# Nanobody mutations against a MafI family immunity protein

The target is a MafI family immunity protein from Bacteroidota.

Target sequence: MKLKSIFGNTLKNEIRDLSENILNDQWKSRIESTEIDSAGIMDCEEIISEFLEQNEFGCAFEHLTYVISETETNLTSEQANRIKQLNKKLNS

Starting nanobody sequence: QLQLVESGGGLVQAGGSMRLSCAASGSISGKLMGWHRQAPGKQRELVAAILQDIILYDDSVKGRFTISRDNTKNTVYLQMNSLKVEDTAVYYCARGRGIGMSESYWGQGTQVTVSS

This is the structural model for those sequences.
Amino acid sequence: MKLKSIFGNTLKNEIRDLSENILNDQWKSRIESTEIDSAGIMDCEEIISEFLEQNEFGCAFEHLTYVISETETNLTSEQANRIKQLNKKLNS
Amino acid sequence: QLQLVESGGGLVQAGGSMRLSCAASGSISGKLMGWHRQAPGKQRELVAAILQDIILYDDSVKGRFTISRDNTKNTVYLQMNSLKVEDTAVYYCARGRGIGMSESYWGQGTQVTVSS
Repeated sequence: MKLKSIFGNTLKNEIRDLSENILNDQWKSRIESTEIDSAGIMDCEEIISEFLEQNEFGCAFEHLTYVISETETNLTSEQANRIKQLNKKLNS
Repeated sequence: QLQLVESGGGLVQAGGSMRLSCAASGSISGKLMGWHRQAPGKQRELVAAILQDIILYDDSVKGRFTISRDNTKNTVYLQMNSLKVEDTAVYYCARGRGIGMSESYWGQGTQVTVSS
């Protein structure tokens, strides 16, 4: 049974989970201790969540990767693979 | 303020190869970099992007094009093999905001012309 189509789609949950995994409490503490003042960084969680609530999954994903790039956040191999898989799903 | 200068374009016969270079005025380590192209009368389209170990290609170039970077030279490359006439375009290096590359910073472009 595909409960995903009833409660939203698994893509929303995958993006949210990956975002929280990458942009975790340790990441937030590190970024707050830096002088990064780029738009959409300190409020990135709110921005991603708003896109997801509007089912704008492409925009949410793009903002996640923007944050990663702008803050030069190192990804584990598992995280990088999840980004690759999400990009494939969003462009299929 | 990052400045991007593309080079390496020119005329090449179909089936040939060409390498484009993008010299950046500063560090590109950890930044999302990419290549776009714009054919006459068409919209600019993403060709390839690189973010750390993440490398992404448009389906039309997979297996033929390779994006790479040399962080010590602040340079991004696009190796283009098995070129087709349809690859004819102005190629732009970009520093992207996100993987969709919206609101990117662009170089001046380099013309690639593939003749049959």

All structures and binding effects here come from computation, not experiment.

## Gly98→Ile

What happens when Gly98, in the binder's CDR3 loop, becomes isoleucine? Predicted affinity is about the same. Glycine only grazes target Glu62, Thr65 and Tyr66, and isoleucine only grazes Glu62. The pose shifts: binder Arg97 gains packing and a salt bridge with Glu62, while binder Ile99 loses its hold on target Phe61 and Thr65. These changes may cancel out. The starting design remains the parent, the best so far, on which the next mutation is made.

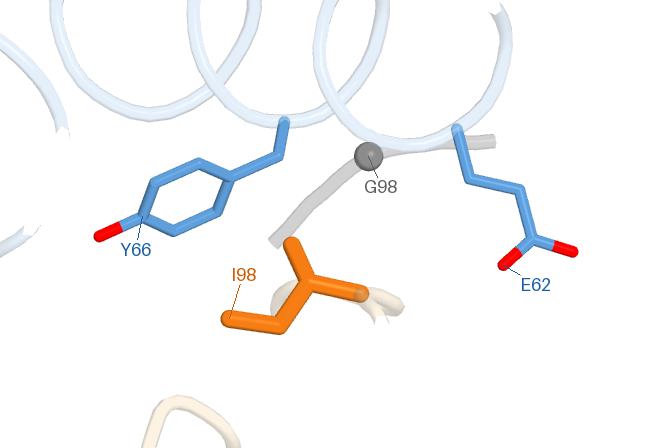
Gly98→Ile near target Glu62 and Tyr66, with the old binder laid onto the new pose; old side chains are gray, new ones orange and target residues blue. Dashes in these pictures mark polar contacts in a single prediction; the text counts only contacts that most of the models share.

## Leu32→Val

Does a shorter side chain at position 32 in CDR1 matter? The valine design comes out ahead in the prediction and becomes the parent. Both residues hydrogen-bond to target Ser69 through their backbone, so the benefit appears indirect. Binder Leu51 now packs against target Thr65, and the backbones of binder Gly30 and Asp53 bond to target Ser69 and Lys84, respectively. Valine may let the loops settle more closely.

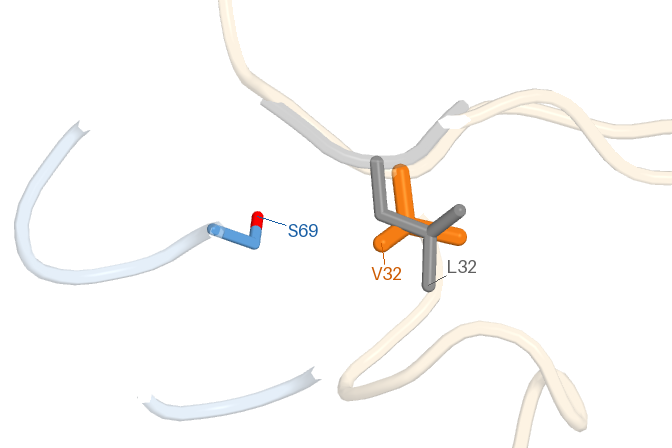
Leu32→Val beside target Ser69.

## Ile54→Val

How does trimming Ile54 in CDR2 to valine affect the design? The prediction hardly moves, and the parent keeps isoleucine. Either side chain rests against Ala80, Ile83 and Lys84 on a target helix, so the extra carbon seems dispensable here. Binder Gln52 adds packing against target Asn74, to no evident benefit.

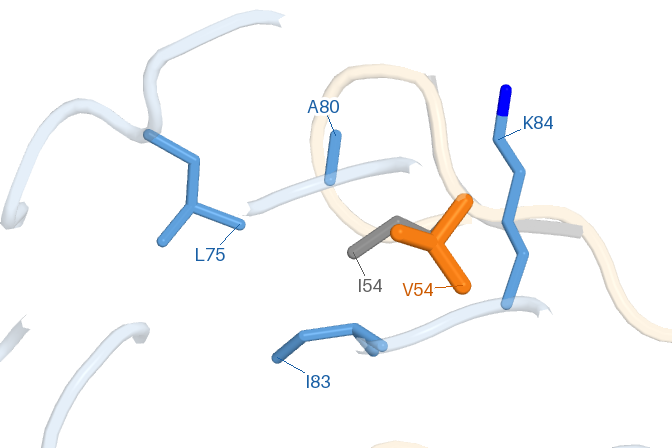
Ile54→Val with target Leu75, Ala80, Ile83 and Lys84.

## Arg97→Gly

What follows when Arg97 in CDR3 becomes glycine? The result is a large predicted loss, so arginine stays. Its long side chain lies against target Tyr66, whereas glycine merely brushes Thr65, Tyr66 and Ser69 on that helix. Binder Leu51 also leaves Thr65. Losing the packing against the aromatic ring is a likely cause, and glycine may also make the loop floppier.

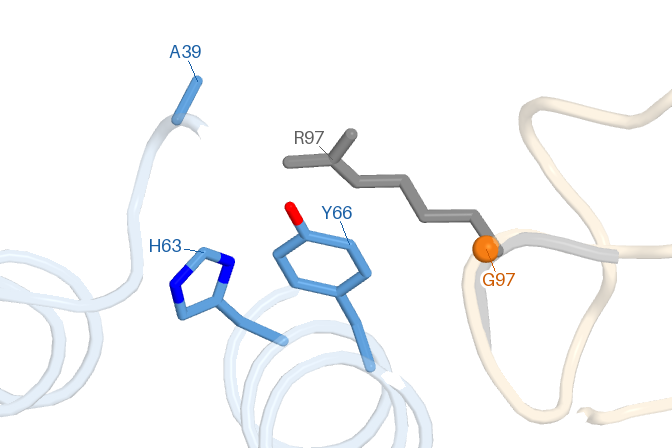
Arg97→Gly with target Ala39, His63 and Tyr66.

## Gly98→Ser

How does a small polar serine fare in place of binder Gly98? By the model, this design is far less likely to bind. In the current parent, glycine's backbone hydrogen-bonds to target Glu62. Serine makes a side-chain bond instead and packs against target Glu62 and Tyr66.

Elsewhere, binder Gly30 loses its bond to target Ser69, binder Leu51 its packing on target Thr65, and binder Arg95 its salt bridge to target Glu70. Fitting serine in apparently costs more than its local contacts repay, and glycine is kept.

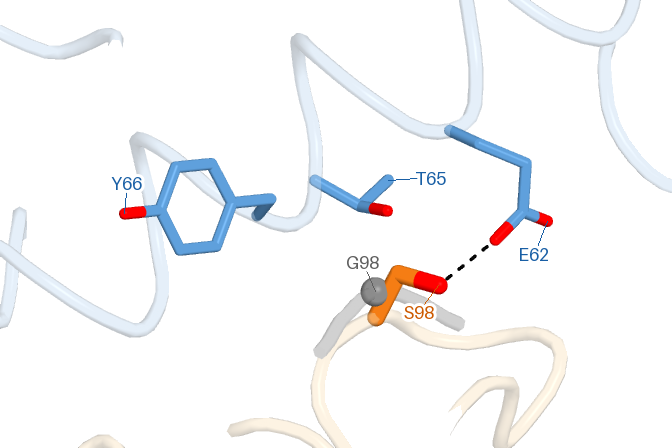
Gly98→Ser with target Glu62, Thr65 and Tyr66.

## Ser29→Ile/Leu56→Phe/Gly98→Tyr

What if each binder loop gains bulk, with Ile29 in CDR1, Phe56 in CDR2 and Tyr98 in CDR3? The combination falls far behind in the prediction and is dropped. In the parent, Ser29 lightly touches target Glu72, Leu56 skims target Asn87 and Asn91, and Gly98 bonds to target Glu62. The new design has no reliable pose, so contacts cannot be compared and no single mutation can be blamed.

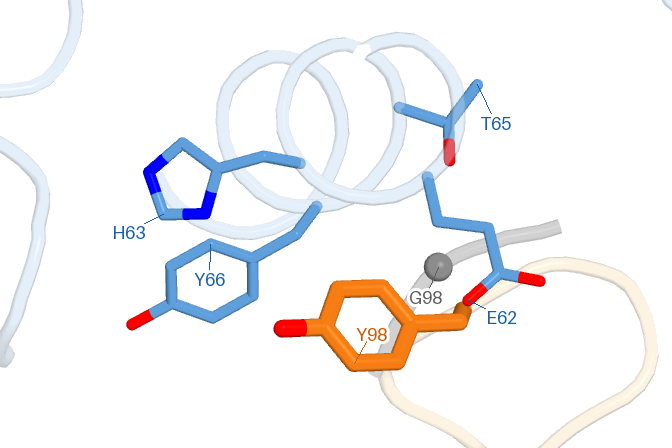
Gly98→Tyr with target Glu62, His63, Thr65 and Tyr66.

## Ile99→Phe

How does aromatic phenylalanine compare with Ile99 in CDR3? Predicted affinity is much lower, and the parent stands. Both residues pack against target Phe61 and Thr65 and make a backbone hydrogen bond to Thr65. However, binder Gly98 and Gly100 lose their backbone bonds to target Glu62, and binder Leu51 slips off Thr65. The rigid ring may fit only by displacing the surrounding loop.

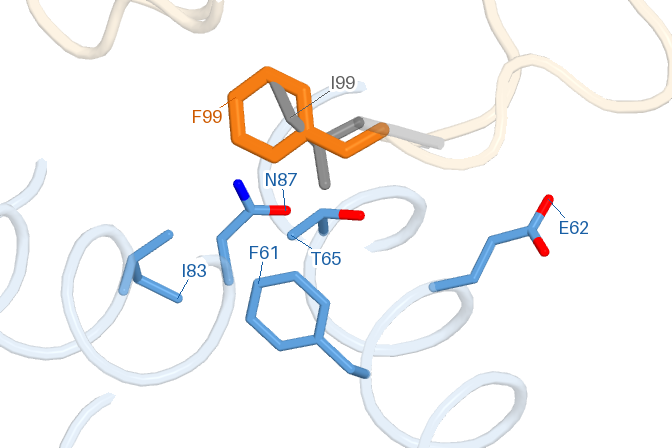
Ile99→Phe with target Phe61, Glu62, Thr65, Ile83 and Asn87.

## Asp53→Trp

What does tryptophan do in place of Asp53 in CDR2? It is expected to reduce affinity sharply and is not kept. The aspartate's backbone hydrogen-bonds to target Lys84, but the tryptophan design cannot be placed with confidence. Its double ring may be too bulky here, though there are no dependable contacts to confirm that.

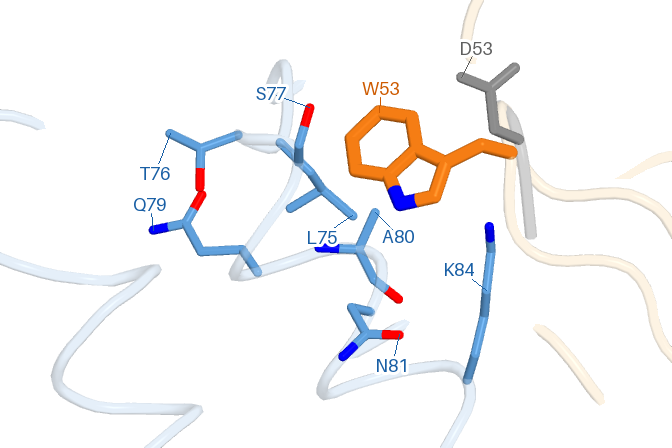
Asp53→Trp laid onto the parent's pose, near target Leu75, Thr76, Ala80 and Lys84.

## Asp53→Gln

And if binder Asp53 becomes glutamine? This brings a predicted gain, and Gln53 joins Val32 in the parent. The backbone bond to target Lys84 gives way to a side-chain hydrogen bond with the backbone of target Leu75, in a loop, plus packing on target Ala80. Glutamine is longer than aspartate and its amide can donate hydrogen bonds, which probably suits this stretch of backbone. Binder Leu51 loses target Thr65 here too, so that loss alone is unlikely to explain the earlier setbacks.

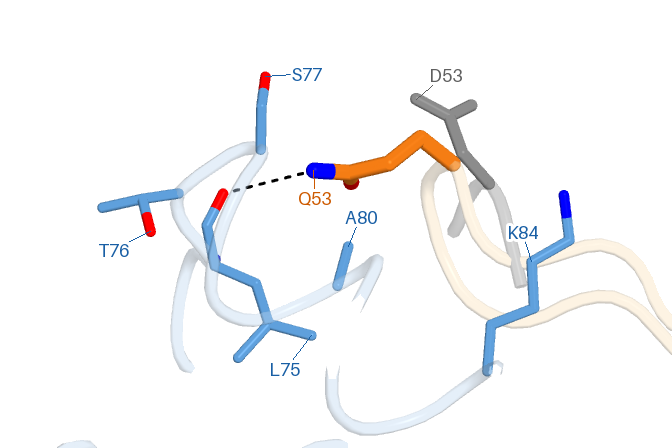
Asp53→Gln with target Leu75, Thr76, Ser77, Ala80 and Lys84.

## Gly98→Met

Does a long, flexible methionine suit binder position 98? The design comes out far behind in the prediction, leaving the parent unchanged. Glycine bonds to target Glu62 through its backbone, while methionine yields no trustworthy pose. Crowding against the helix is plausible, since the isoleucine tolerated earlier came with a shift in pose.

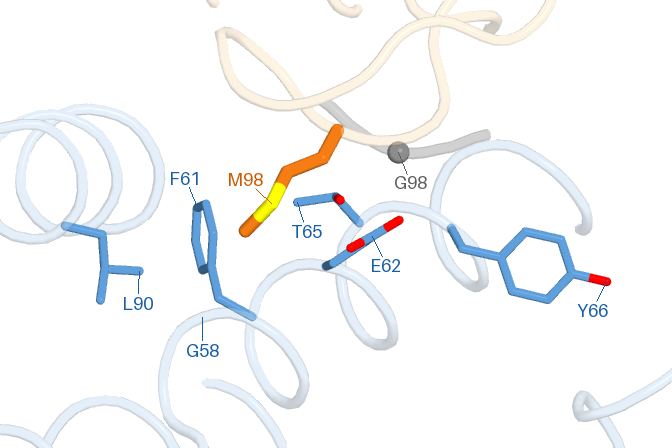
Gly98→Met with target Gly58, Phe61, Glu62, Thr65 and Tyr66.

## Ser102→Thr

What is the effect of turning Ser102 in CDR3 into threonine? The two designs are about level in the prediction, so serine stays. Serine packs against target Glu62 and hydrogen-bonds to it through both backbone and side chain. Threonine keeps only the side-chain bond, which suggests that a hydroxyl facing the carboxylate is enough here.

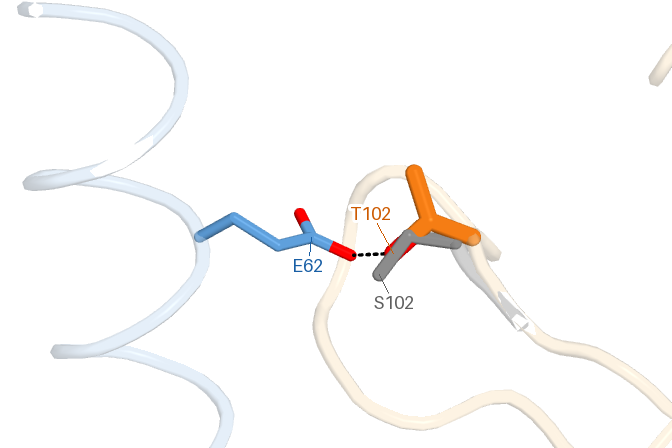
Ser102→Thr beside target Glu62.

## Ile54→Phe

Where does phenylalanine in place of binder Ile54 leave the design? It is much less likely to bind, by the model, and is set aside. Isoleucine lies against target Ala80 and Ile83, but no convincing pose emerges with phenylalanine. This patch may lack room for a ring, even a hydrophobic one.

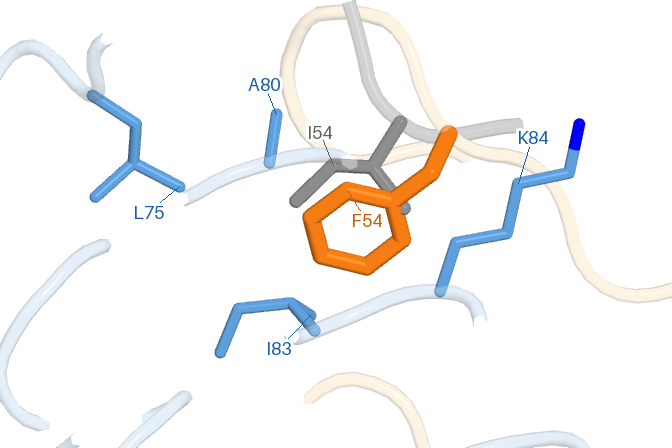
Ile54→Phe with target Leu75, Ala80, Ile83 and Lys84.

## Gly98→Pro

What comes of stiffening CDR3 with proline in place of Gly98? Predicted affinity drops steeply, and glycine remains. Proline lacks the backbone NH that glycine can offer target Glu62, and it restricts the loop's shape. Either could matter, but the pose is too uncertain to tell.

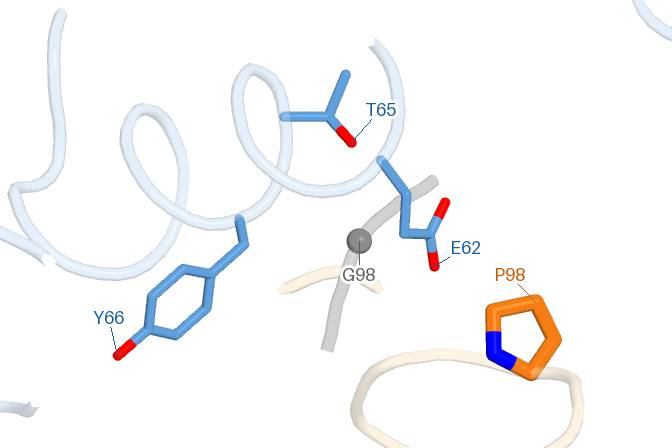
Gly98→Pro laid onto the parent's pose, with target Glu62, Thr65 and Tyr66.

## Ile54→Val alongside Gln53

How does Ile54→Val fare in the parent that carries Gln53? This time it is expected to enhance affinity, and Val54 is carried forward. Valine packs against target Ala80 and Ile83 just as isoleucine does, while binder Gln53 gains a hydrogen bond to the backbone of target Thr76. The smaller side chain may let its neighbor approach the target loop. The same mutation is neutral beside Asp53, so its value appears to depend on context.

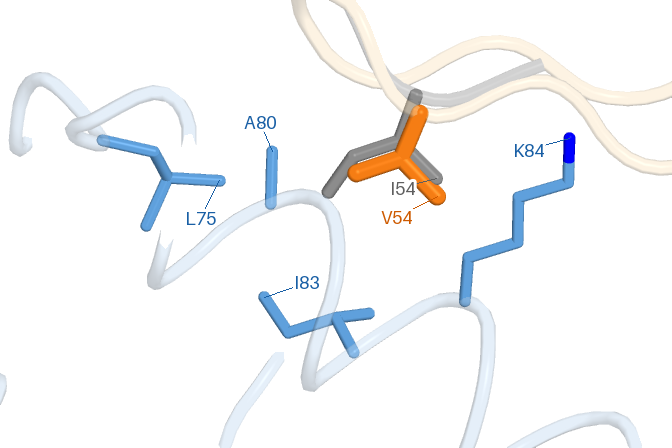
Ile54→Val with target Leu75, Ala80, Ile83 and Lys84.

## Ile99→Leu/Gly100→Leu/Ser102→Thr

What happens when CDR3 takes leucines at 99 and 100 and threonine at 102? Predicted affinity is higher, and all three enter the parent. Leu99 keeps isoleucine's contacts with target Phe61 and Thr65 and adds a backbone bond to target Glu62. Leu100 retains glycine's backbone bond to Glu62 while adding packing against target Gly58, Phe61 and Glu62. Thr102 preserves serine's bonds to Glu62 and packs against it.

Elsewhere, binder Gly30 bonds to target Ser69 as binder Val32 lets go, binder Leu56 meets target Lys84, and binder Lys31 loses its salt bridge to target Glu72. Covering more of the helix may explain the gain, but no one mutation can take the credit.

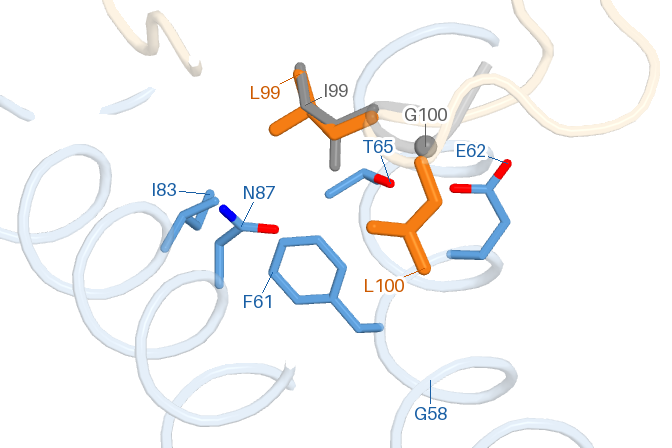
Ile99→Leu/Gly100→Leu with target Gly58, Phe61, Glu62 and Thr65.

## Leu99→Trp

How does tryptophan compare with binder Leu99? It brings a large predicted loss, so leucine stays. Tryptophan keeps the contacts with target Phe61, Glu62 and Thr65 and adds packing and a hydrogen bond with target Asn87. Binder Lys31 and Arg95 form salt bridges to target Glu72 and Glu70, and the bond to target Ser69 passes from binder Gly30 back to Val32.

In CDR2, however, Val54 loses target Ile83 and Leu56 loses target Lys84. As with phenylalanine, a ring at 99 seems to disturb other parts of the interface, and new polar contacts do not compensate.

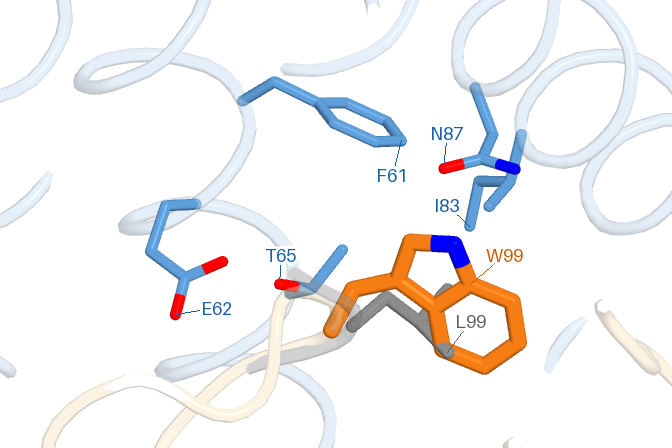
Leu99→Trp with target Phe61, Glu62, Thr65, Ile83 and Asn87.

## The resulting design

The best design overall carries Leu32→Val/Asp53→Gln/Ile54→Val/Ile99→Leu/Gly100→Leu/Ser102→Thr. It comes out far ahead of the start in the prediction, with a confidently modelled interface.

Final nanobody sequence: QLQLVESGGGLVQAGGSMRLSCAASGSISGKVMGWHRQAPGKQRELVAAILQQVILYDDSVKGRFTISRDNTKNTVYLQMNSLKVEDTAVYYCARGRGLLMTESYWGQGTQVTVSS

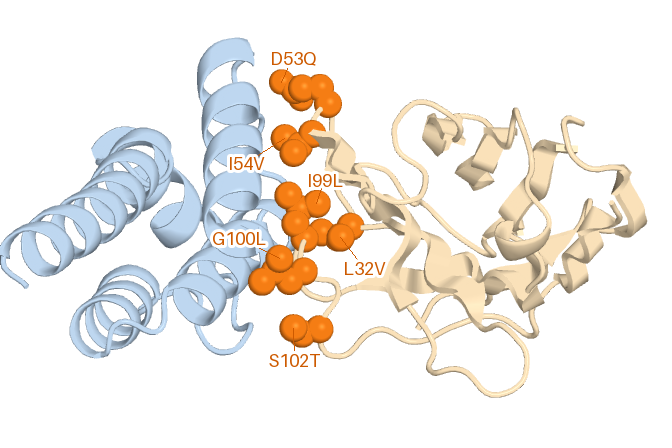
The whole final complex, with the target pale blue, the binder pale orange and side chains that differ from the start as orange spheres.

## What this target wants from a binder

The predictions favor a CDR3 that follows the target helix around Phe61, Glu62, Thr65 and Tyr66. That means arginine at 97 to pack on Tyr66, glycine at 98, and backbone hydrogen bonds to Glu62. Aliphatic leucines at 99 and 100 are favored together with Thr102, although either serine or threonine can supply the hydroxyl at 102.

In CDR2, the favored design uses glutamines at 52 and 53 to bond with the target loop backbone at Thr73 and Leu75, and a compact valine at 54 against target Ala80 and Ile83. Binder Leu51 and Leu56 add packing on either side. CDR1 holds target Ser69 through its backbone and does better with valine than leucine at 32.

The predictions argue against aromatic rings at binder positions 53, 54 and 99, against removing the side chain at 97, and against replacing Gly98, where only isoleucine breaks even. They favor side chains that add contact while leaving both CDR2 and CDR3 seated on the target.